Substitutions in an antibody Fv against a clostridial LpdD-like protein

The target is an LpdD-like chaperone-like domain-containing protein from Clostridia.

Target sequence: MINKIYGVGKYAVSMSVHITTGNGLAVFISGGERPHLGGVALASPSAEIDGQQLSSCDLWTLTVPGHKDAQLAQKIAKKLCTALGEPVSVSLGVHIEHATMDEIKLLCNNVEAAADLFLKEYLKKD

Starting Fv, with heavy (HC) and light (LC) chains each numbered sequentially: VH: EVQLVESGGGLVQPGGSLRLSCAASGFTFDTNRMHWVRQAPGKGLEWVGWILPGVSITDYADSVKGRFTISADTSKNTAYLQMNSLRAEDTAVYYCARKKSALDYWGQGTLVTVSS VL: DIQMTQSPSSLSASVGDRVTITCRASQDIGSKLAWYQQKPGKAPKLLIYSASNLQSGVPSRFSGSGSGTDFTLTISSLQPEDFATYYCQQNDYTPLTFGQGTKVEIK

Folding the sequences together gives this model.
Amino acid sequence: MINKIYGVGKYAVSMSVHITTGNGLAVFISGGERPHLGGVALASPSAEIDGQQLSSCDLWTLTVPGHKDAQLAQKIAKKLCTALGEPVSVSLGVHIEHATMDEIKLLCNNVEAAADLFLKEYLKKD
Amino acid sequence: EVQLVESGGGLVQPGGSLRLSCAASGFTFDTNRMHWVRQAPGKGLEWVGWILPGVSITDYADSVKGRFTISADTSKNTAYLQMNSLRAEDTAVYYCARKKSALDYWGQGTLVTVSS
Amino acid sequence: DIQMTQSPSSLSASVGDRVTITCRASQDIGSKLAWYQQKPGKAPKLLIYSASNLQSGVPSRFSGSGSGTDFTLTISSLQPEDFATYYCQQNDYTPLTFGQGTKVEIK
């Protein structure tokens, strides 16, 4: 299991990754003041058509009502699946009470930065 | 069917900049790691860095970190190597290559000469 | 960084000879080693991947063996078109690193 933390204070994001031996990743992302589960996404590699790829992966998304974490979970699942070429599930819940638009953007950026940090380290080894 | 074509090489003065292009065809560009490898005249091969185009993740050799930037335009199936603060020791033929288990397909190379 | 050391630096052999080139990694890389052939003025060409797998289109006289730290490229019967420089390369960790090369000359 690999763990990454990005950001400070109430903007900190924790990313935990369980690796199956080359056959997929299970990812849990939480952060903010009240970590929870707000959305789940699964991404799986798509087939090529005529040397042109219309999508790098197929996506499935589940939303917890009242939460919009599912769009971010989908974005991260797609990023990791595209990068690794294997199925990826992302369960995600990040929340700050009465967040401003700037705080929401910072938290989303920290989620993406955690994913990028994981990928950069993980892709060092073939 | 797989083709990689480098372009943009030339003569540049020390401290100058140059941008190389690597046009790719015949495979899914977004999901394949693209590498830059260089070879100084009469010398061996040196890895420069890589990009995964679909997610724009990069890494670099220590010798070029901070001076070189790898990017990609997935709509054009093209990778780029932006070289800044060039030095004489950057003089080399620059290759782009696709990596699977190994660097299985290479472009023809483009020569960069850094000289006063 | 993983250092790759090739031996010999150069060799001369006759057509039909069995040629052996060795490569040593500074740490265990499993089977994540490739061999390339490069002719003057040309890009490198992949011969062997994953230590022992022959790349499509490469003649069967080329073979690779080894795992861990010690690897070998063998040309079972040298042909005139095999006059080239050969490089090993580890694919286990970035930075990807190459051996210094072995120049094969025909007597």

All structures are computed, and the changes in binding drawn from them are predictions that no experiment has checked.

Round 1. The starting design receives HC S56→G / LC G30→D / LC Y93→S. Only LC Y93, in CDR-L3, has a consistent contact, against target K125. Predicted affinity is far lower, with no reliable binding mode, and the start remains the working design. Removing the ring beside the lysine may cost packing, although the other substitutions could contribute.

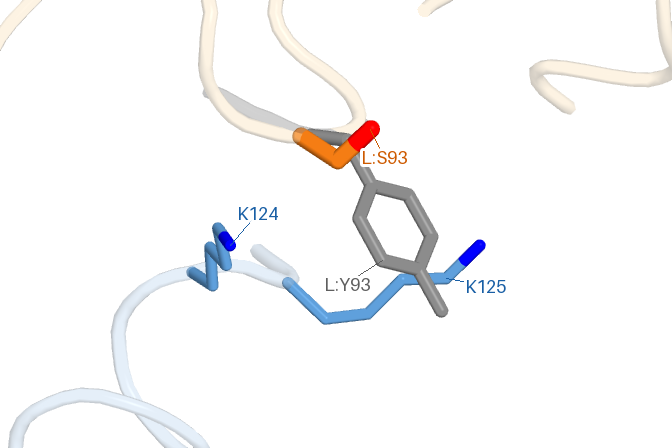
LC Y93→S beside target K124 and K125, with the old side chain gray, the new one orange and target residues blue. In every panel, a dashed line is a polar contact in that particular model; the text follows the consensus of the predictions, so the two can differ.

Round 2. In HC R33→K / LC T94→S, the CDR-H1 arginine touches target L123, hydrogen-bonds to its backbone and pairs with target D126, while the threonine shares a backbone hydrogen bond with target K124. Predicted affinity increases, and both substitutions are kept. These contacts persist, and LC S94 now also rests against target K124. HC L52 and I57 reach target L123, and the HC T58 backbone bonds to target K120. The smaller side chains may let CDR-H2 settle closer.

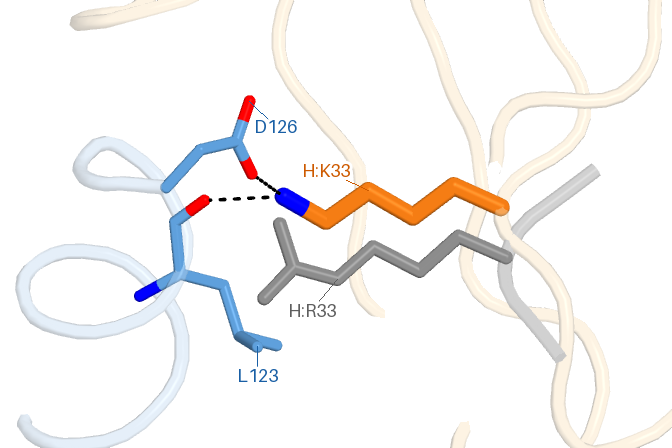
HC R33→K with target L123 and D126.

Round 3. HC L52→F / HC V55→Y alters CDR-H2, where the leucine touches target A83 and L123 and the valine touches target K79 and A83. Predicted affinity decreases sharply, and the pair is dropped. The Fv cannot be placed with confidence, possibly because aromatic rings are too bulky against these helical residues.

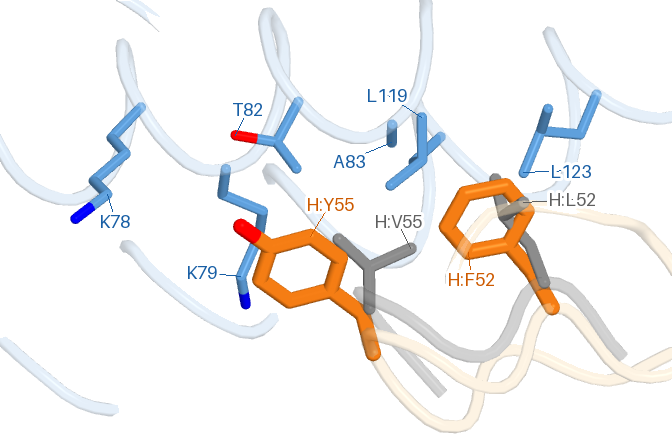
HC L52→F / HC V55→Y with target K79, T82, A83 and L123.

Round 4. The substitutions are HC I57→L / HC T58→S / LC S94→T. HC I57 lies against target D116, L119, K120 and L123, the HC T58 backbone bonds to target K120, and LC S94 contacts target K124. Predicted affinity is much lower than for the working design, and no dependable complex emerges. The starting design accommodates LC T94, so suspicion falls on the HC changes, particularly leucine's different branching.

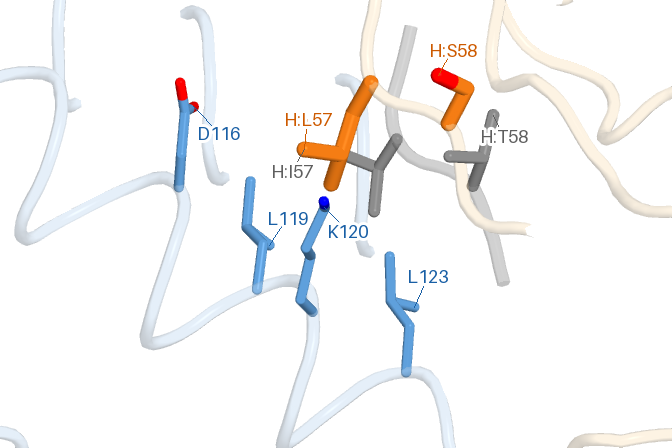
HC I57→L / HC T58→S with target D116, L119, K120 and L123.

Round 5. HC L52→Y / HC K99→R replaces the leucine on target A83 and L123 and the CDR-H3 lysine paired with target D126. Predicted affinity decreases, so neither is retained. The tyrosine adds a hydrogen bond to the target A83 backbone, and the arginine preserves the salt bridge. However, HC K33 loses its bridge to target D126 and HC I57 leaves target D116, suggesting that the larger residues displace their neighbors.

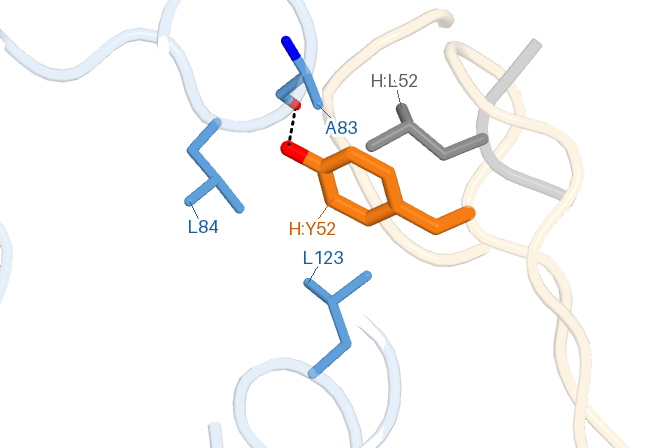
HC L52→Y with target A83, L84 and L123.

Round 6. HC D30→Y / HC D59→W exchanges aspartates that respectively touch target S55 and form a salt bridge with target K124. The result is far lower predicted affinity, and the working design stands. With no trustworthy arrangement to inspect, crowding by the rings is only a possibility.

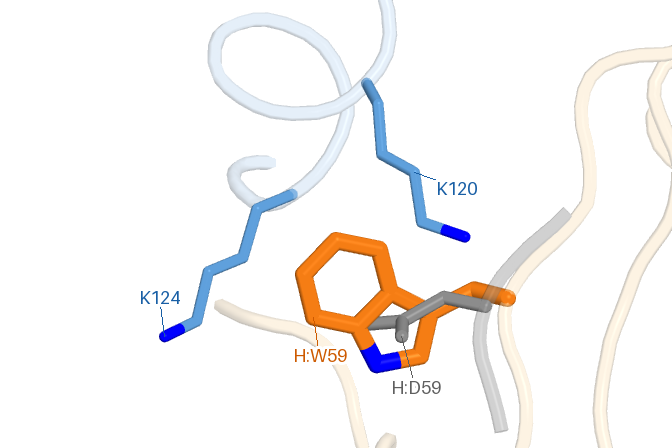
HC D59→W with target K120 and K124.

Round 7. HC I57→Y / HC K99→I / LC N91→Q changes the isoleucine on the target helix around L119, the lysine paired with target D126 and an asparagine grazing that aspartate. Predicted affinity decreases greatly, and all are discarded. The binding mode is unresolved, but isoleucine cannot replace the lysine's charge, and tyrosine may fit the helix poorly.

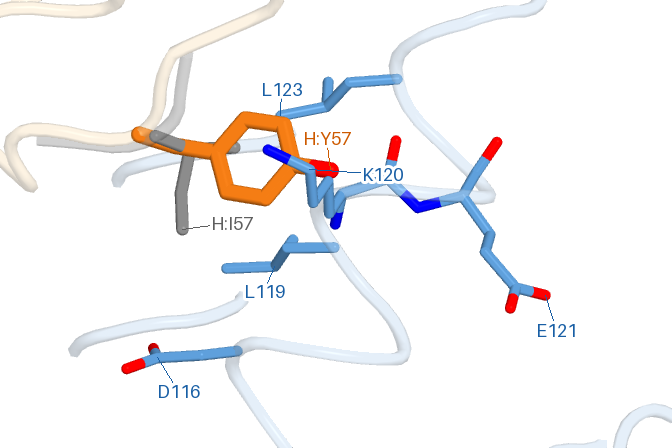
HC I57→Y, overlaid on the earlier pose, with target D116, L119, K120 and L123.

Round 8. In HC T31→E / HC D59→E, the original residues touch target S55 and pair with target K124, respectively. The working design stays, as predicted affinity is much lower. No reliable contacts explain this. Glutamate preserves the charge at HC 59, so its extra length or the new charge at HC 31 may be responsible.

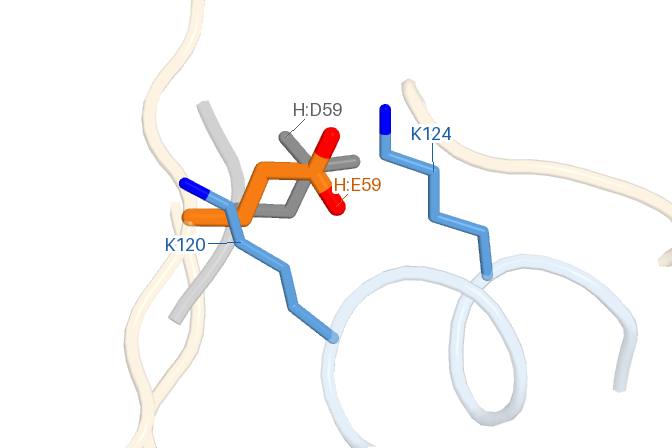
HC D59→E with target K120 and K124.

Round 9. HC D59→N / LC N91→Y / LC D92→Y replaces the aspartates paired with target K124 and K125, along with the asparagine grazing target D126. Predicted affinity is higher, and this becomes the working design. HC N59 rests on target K124, while LC Y91 only brushes target D126. LC Y92 lies along and hydrogen-bonds to target K125, keeping the backbone bond to D126. LC K32 gains a salt bridge to target D126 as HC K33 loses its own, and HC K33 and L52 lose packing against target L123. Removing acidic side chains may make the site more hospitable to the target's terminal aspartate, though no substitution is tested alone.

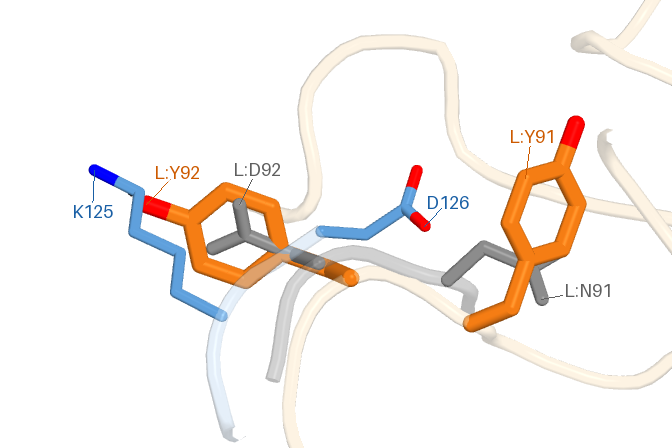
LC N91→Y / LC D92→Y with target K125 and D126.

Round 10. HC V55→Y / HC I57→L / LC Y92→F affects the valine on target K79, T82 and A83, the isoleucine on the helix around target L119, and the tyrosine on target K125. A large decrease in predicted affinity rules the set out, and no credible complex forms. Both HC substitutions also occur in earlier unfavorable variants, which suggests that CDR-H2 needs compact, β-branched side chains here.

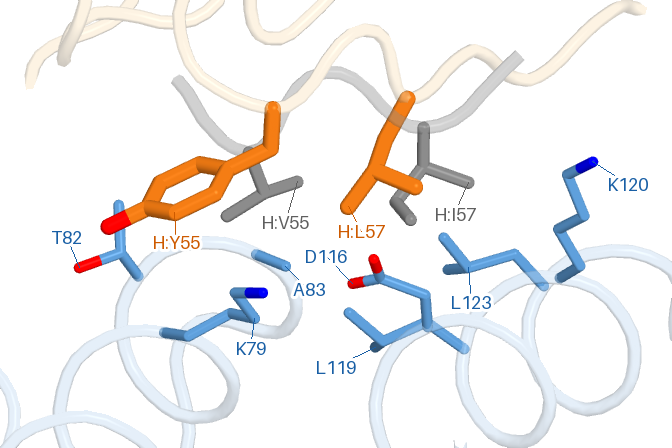
HC V55→Y / HC I57→L with target K79, T82, A83, D116, L119, K120 and L123.

Round 11. LC Y93→F / LC S94→W modifies the tyrosine against target K124 and K125 and the serine against target K124. Predicted affinity is far lower, and neither is adopted. The placement is uncertain, but tryptophan may obstruct the close approach needed for the backbone bond to target K124.

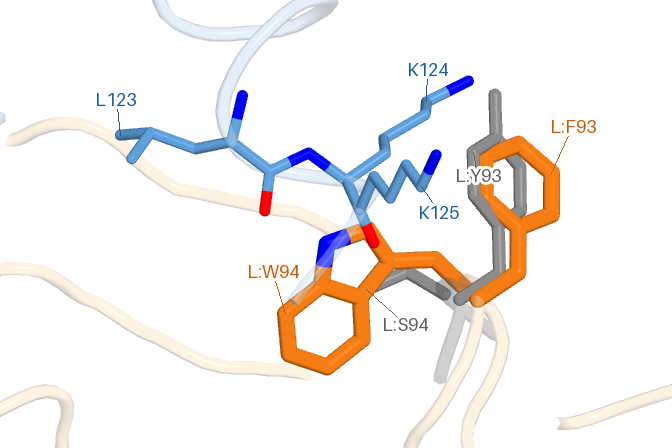
LC Y93→F / LC S94→W, overlaid on the earlier pose, with target L123, K124 and K125.

Round 12. HC G54→A / LC G30→S replaces glycines in CDR-H2 and CDR-L1 that have no lasting target contact. Predicted affinity increases, and both enter the working design. HC A54 just reaches target T82, LC S30 still has no steady partner, and HC T31 regains contact with target S55. These contacts explain little, though reduced loop flexibility could contribute.

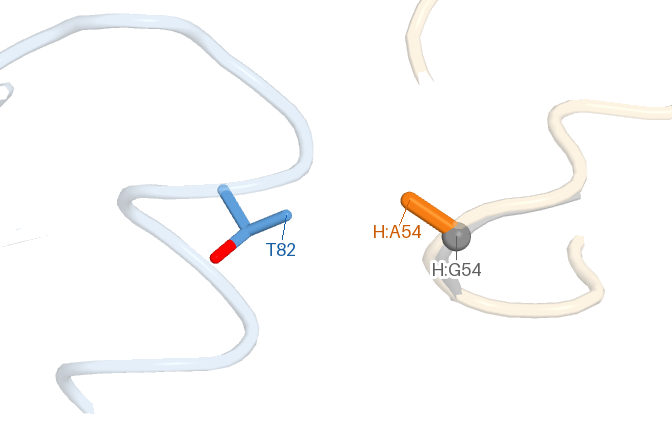
HC G54→A with target T82.

Round 13. In HC T58→W / LC Y93→E, the threonine skims target K120 and the tyrosine covers target K124 and K125. Predicted affinity is lower, and the pair is set aside. Tryptophan now leans on target K120, but glutamate touches only target K125 and forms no salt bridge. Lost aromatic packing may outweigh the added contact.

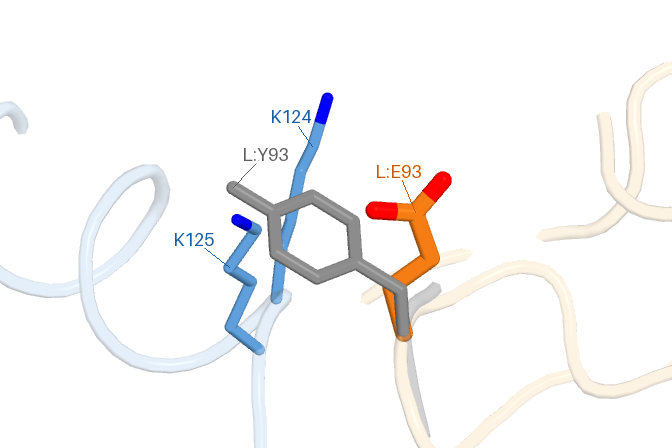
LC Y93→E with target K124 and K125.

Round 14. HC T31→S / HC L52→T / LC Y92→N shrinks the residues lying against target S55, A83 and K125, respectively. Predicted affinity decreases steeply relative to the working design. No convincing binding mode remains, perhaps because too much packing surface is removed at once.

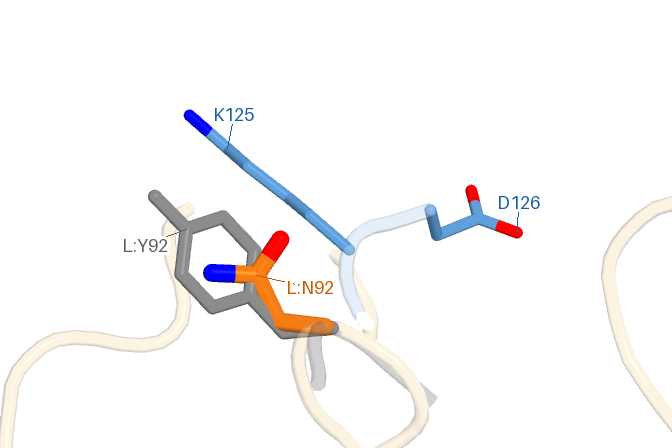
LC Y92→N, overlaid on the earlier pose, with target K125 and D126.

Round 15. HC K33→Y / HC L52→Y replaces the lysine bonded to the target L123 backbone and the leucine on target A83. Predicted affinity is much lower, with no dependable complex, and the pair is rejected. Because HC Y52 still allows a defined complex in round 5, the loss of HC K33 is the likelier cause, although the backgrounds differ.

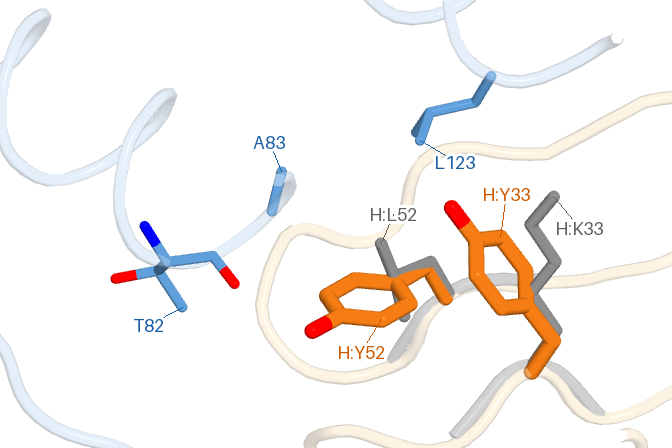
HC K33→Y / HC L52→Y, overlaid on the earlier pose, with target T82, A83 and L123.

Round 16. HC I57→V / HC K99→D trims the side chain on target D116, L119, K120 and L123 and reverses the charge facing target D126. Predicted affinity decreases greatly, leaving the working design unchanged. The new contacts cannot be assigned, but repulsion between the aspartates is plausible, possibly compounded by looser helix packing.

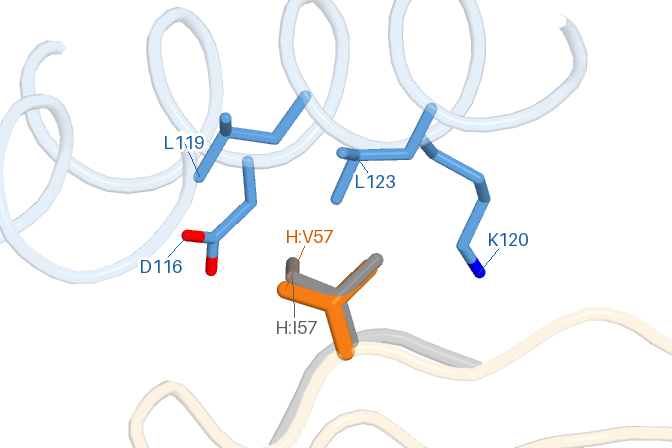
HC I57→V, overlaid on the earlier pose, with target D116, L119, K120 and L123.

The best design is that of round 12, carrying HC R33→K / HC G54→A / HC D59→N / LC G30→S / LC N91→Y / LC D92→Y / LC T94→S. Its predicted affinity is far higher than that of the start, and its interface is modeled with moderate confidence.

Final sequence: VH: EVQLVESGGGLVQPGGSLRLSCAASGFTFDTNKMHWVRQAPGKGLEWVGWILPAVSITNYADSVKGRFTISADTSKNTAYLQMNSLRAEDTAVYYCARKKSALDYWGQGTLVTVSS VL: DIQMTQSPSSLSASVGDRVTITCRASQDISSKLAWYQQKPGKAPKLLIYSASNLQSGVPSRFSGSGSGTDFTLTISSLQPEDFATYYCQQYYYSPLTFGQGTKVEIK

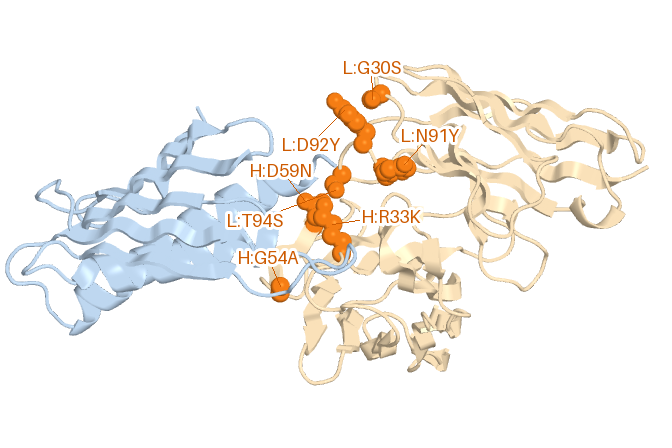
The final complex, with the target pale blue, the binder pale orange and side chains that differ from the start as orange spheres.

The predictions favor a binder that holds both the target's helical surface and its charged tail. On the helices, aliphatic HC L52, V55 and I57 cover target K79, T82, A83, D116, L119, K120 and L123, supported by HC W50. At the tail, positively charged HC K99 and LC K32 pair with target D126, and HC K33 bonds to the target L123 backbone. Tyrosines at LC 91–93, a small serine at LC 94 and neutral HC N59 pack along target K124–D126, with backbone hydrogen bonds from LC 92 and 94. The target's lysines do not appear to need acidic partners.

The predictions disfavor variants with aromatic rings at HC 33, 52 or 55, a reshaped HC I57, tryptophan at HC 59 or LC 94, no positive charge at HC 99, or no tyrosine at LC 93. Because every round combines substitutions, these preferences at single positions remain inferences.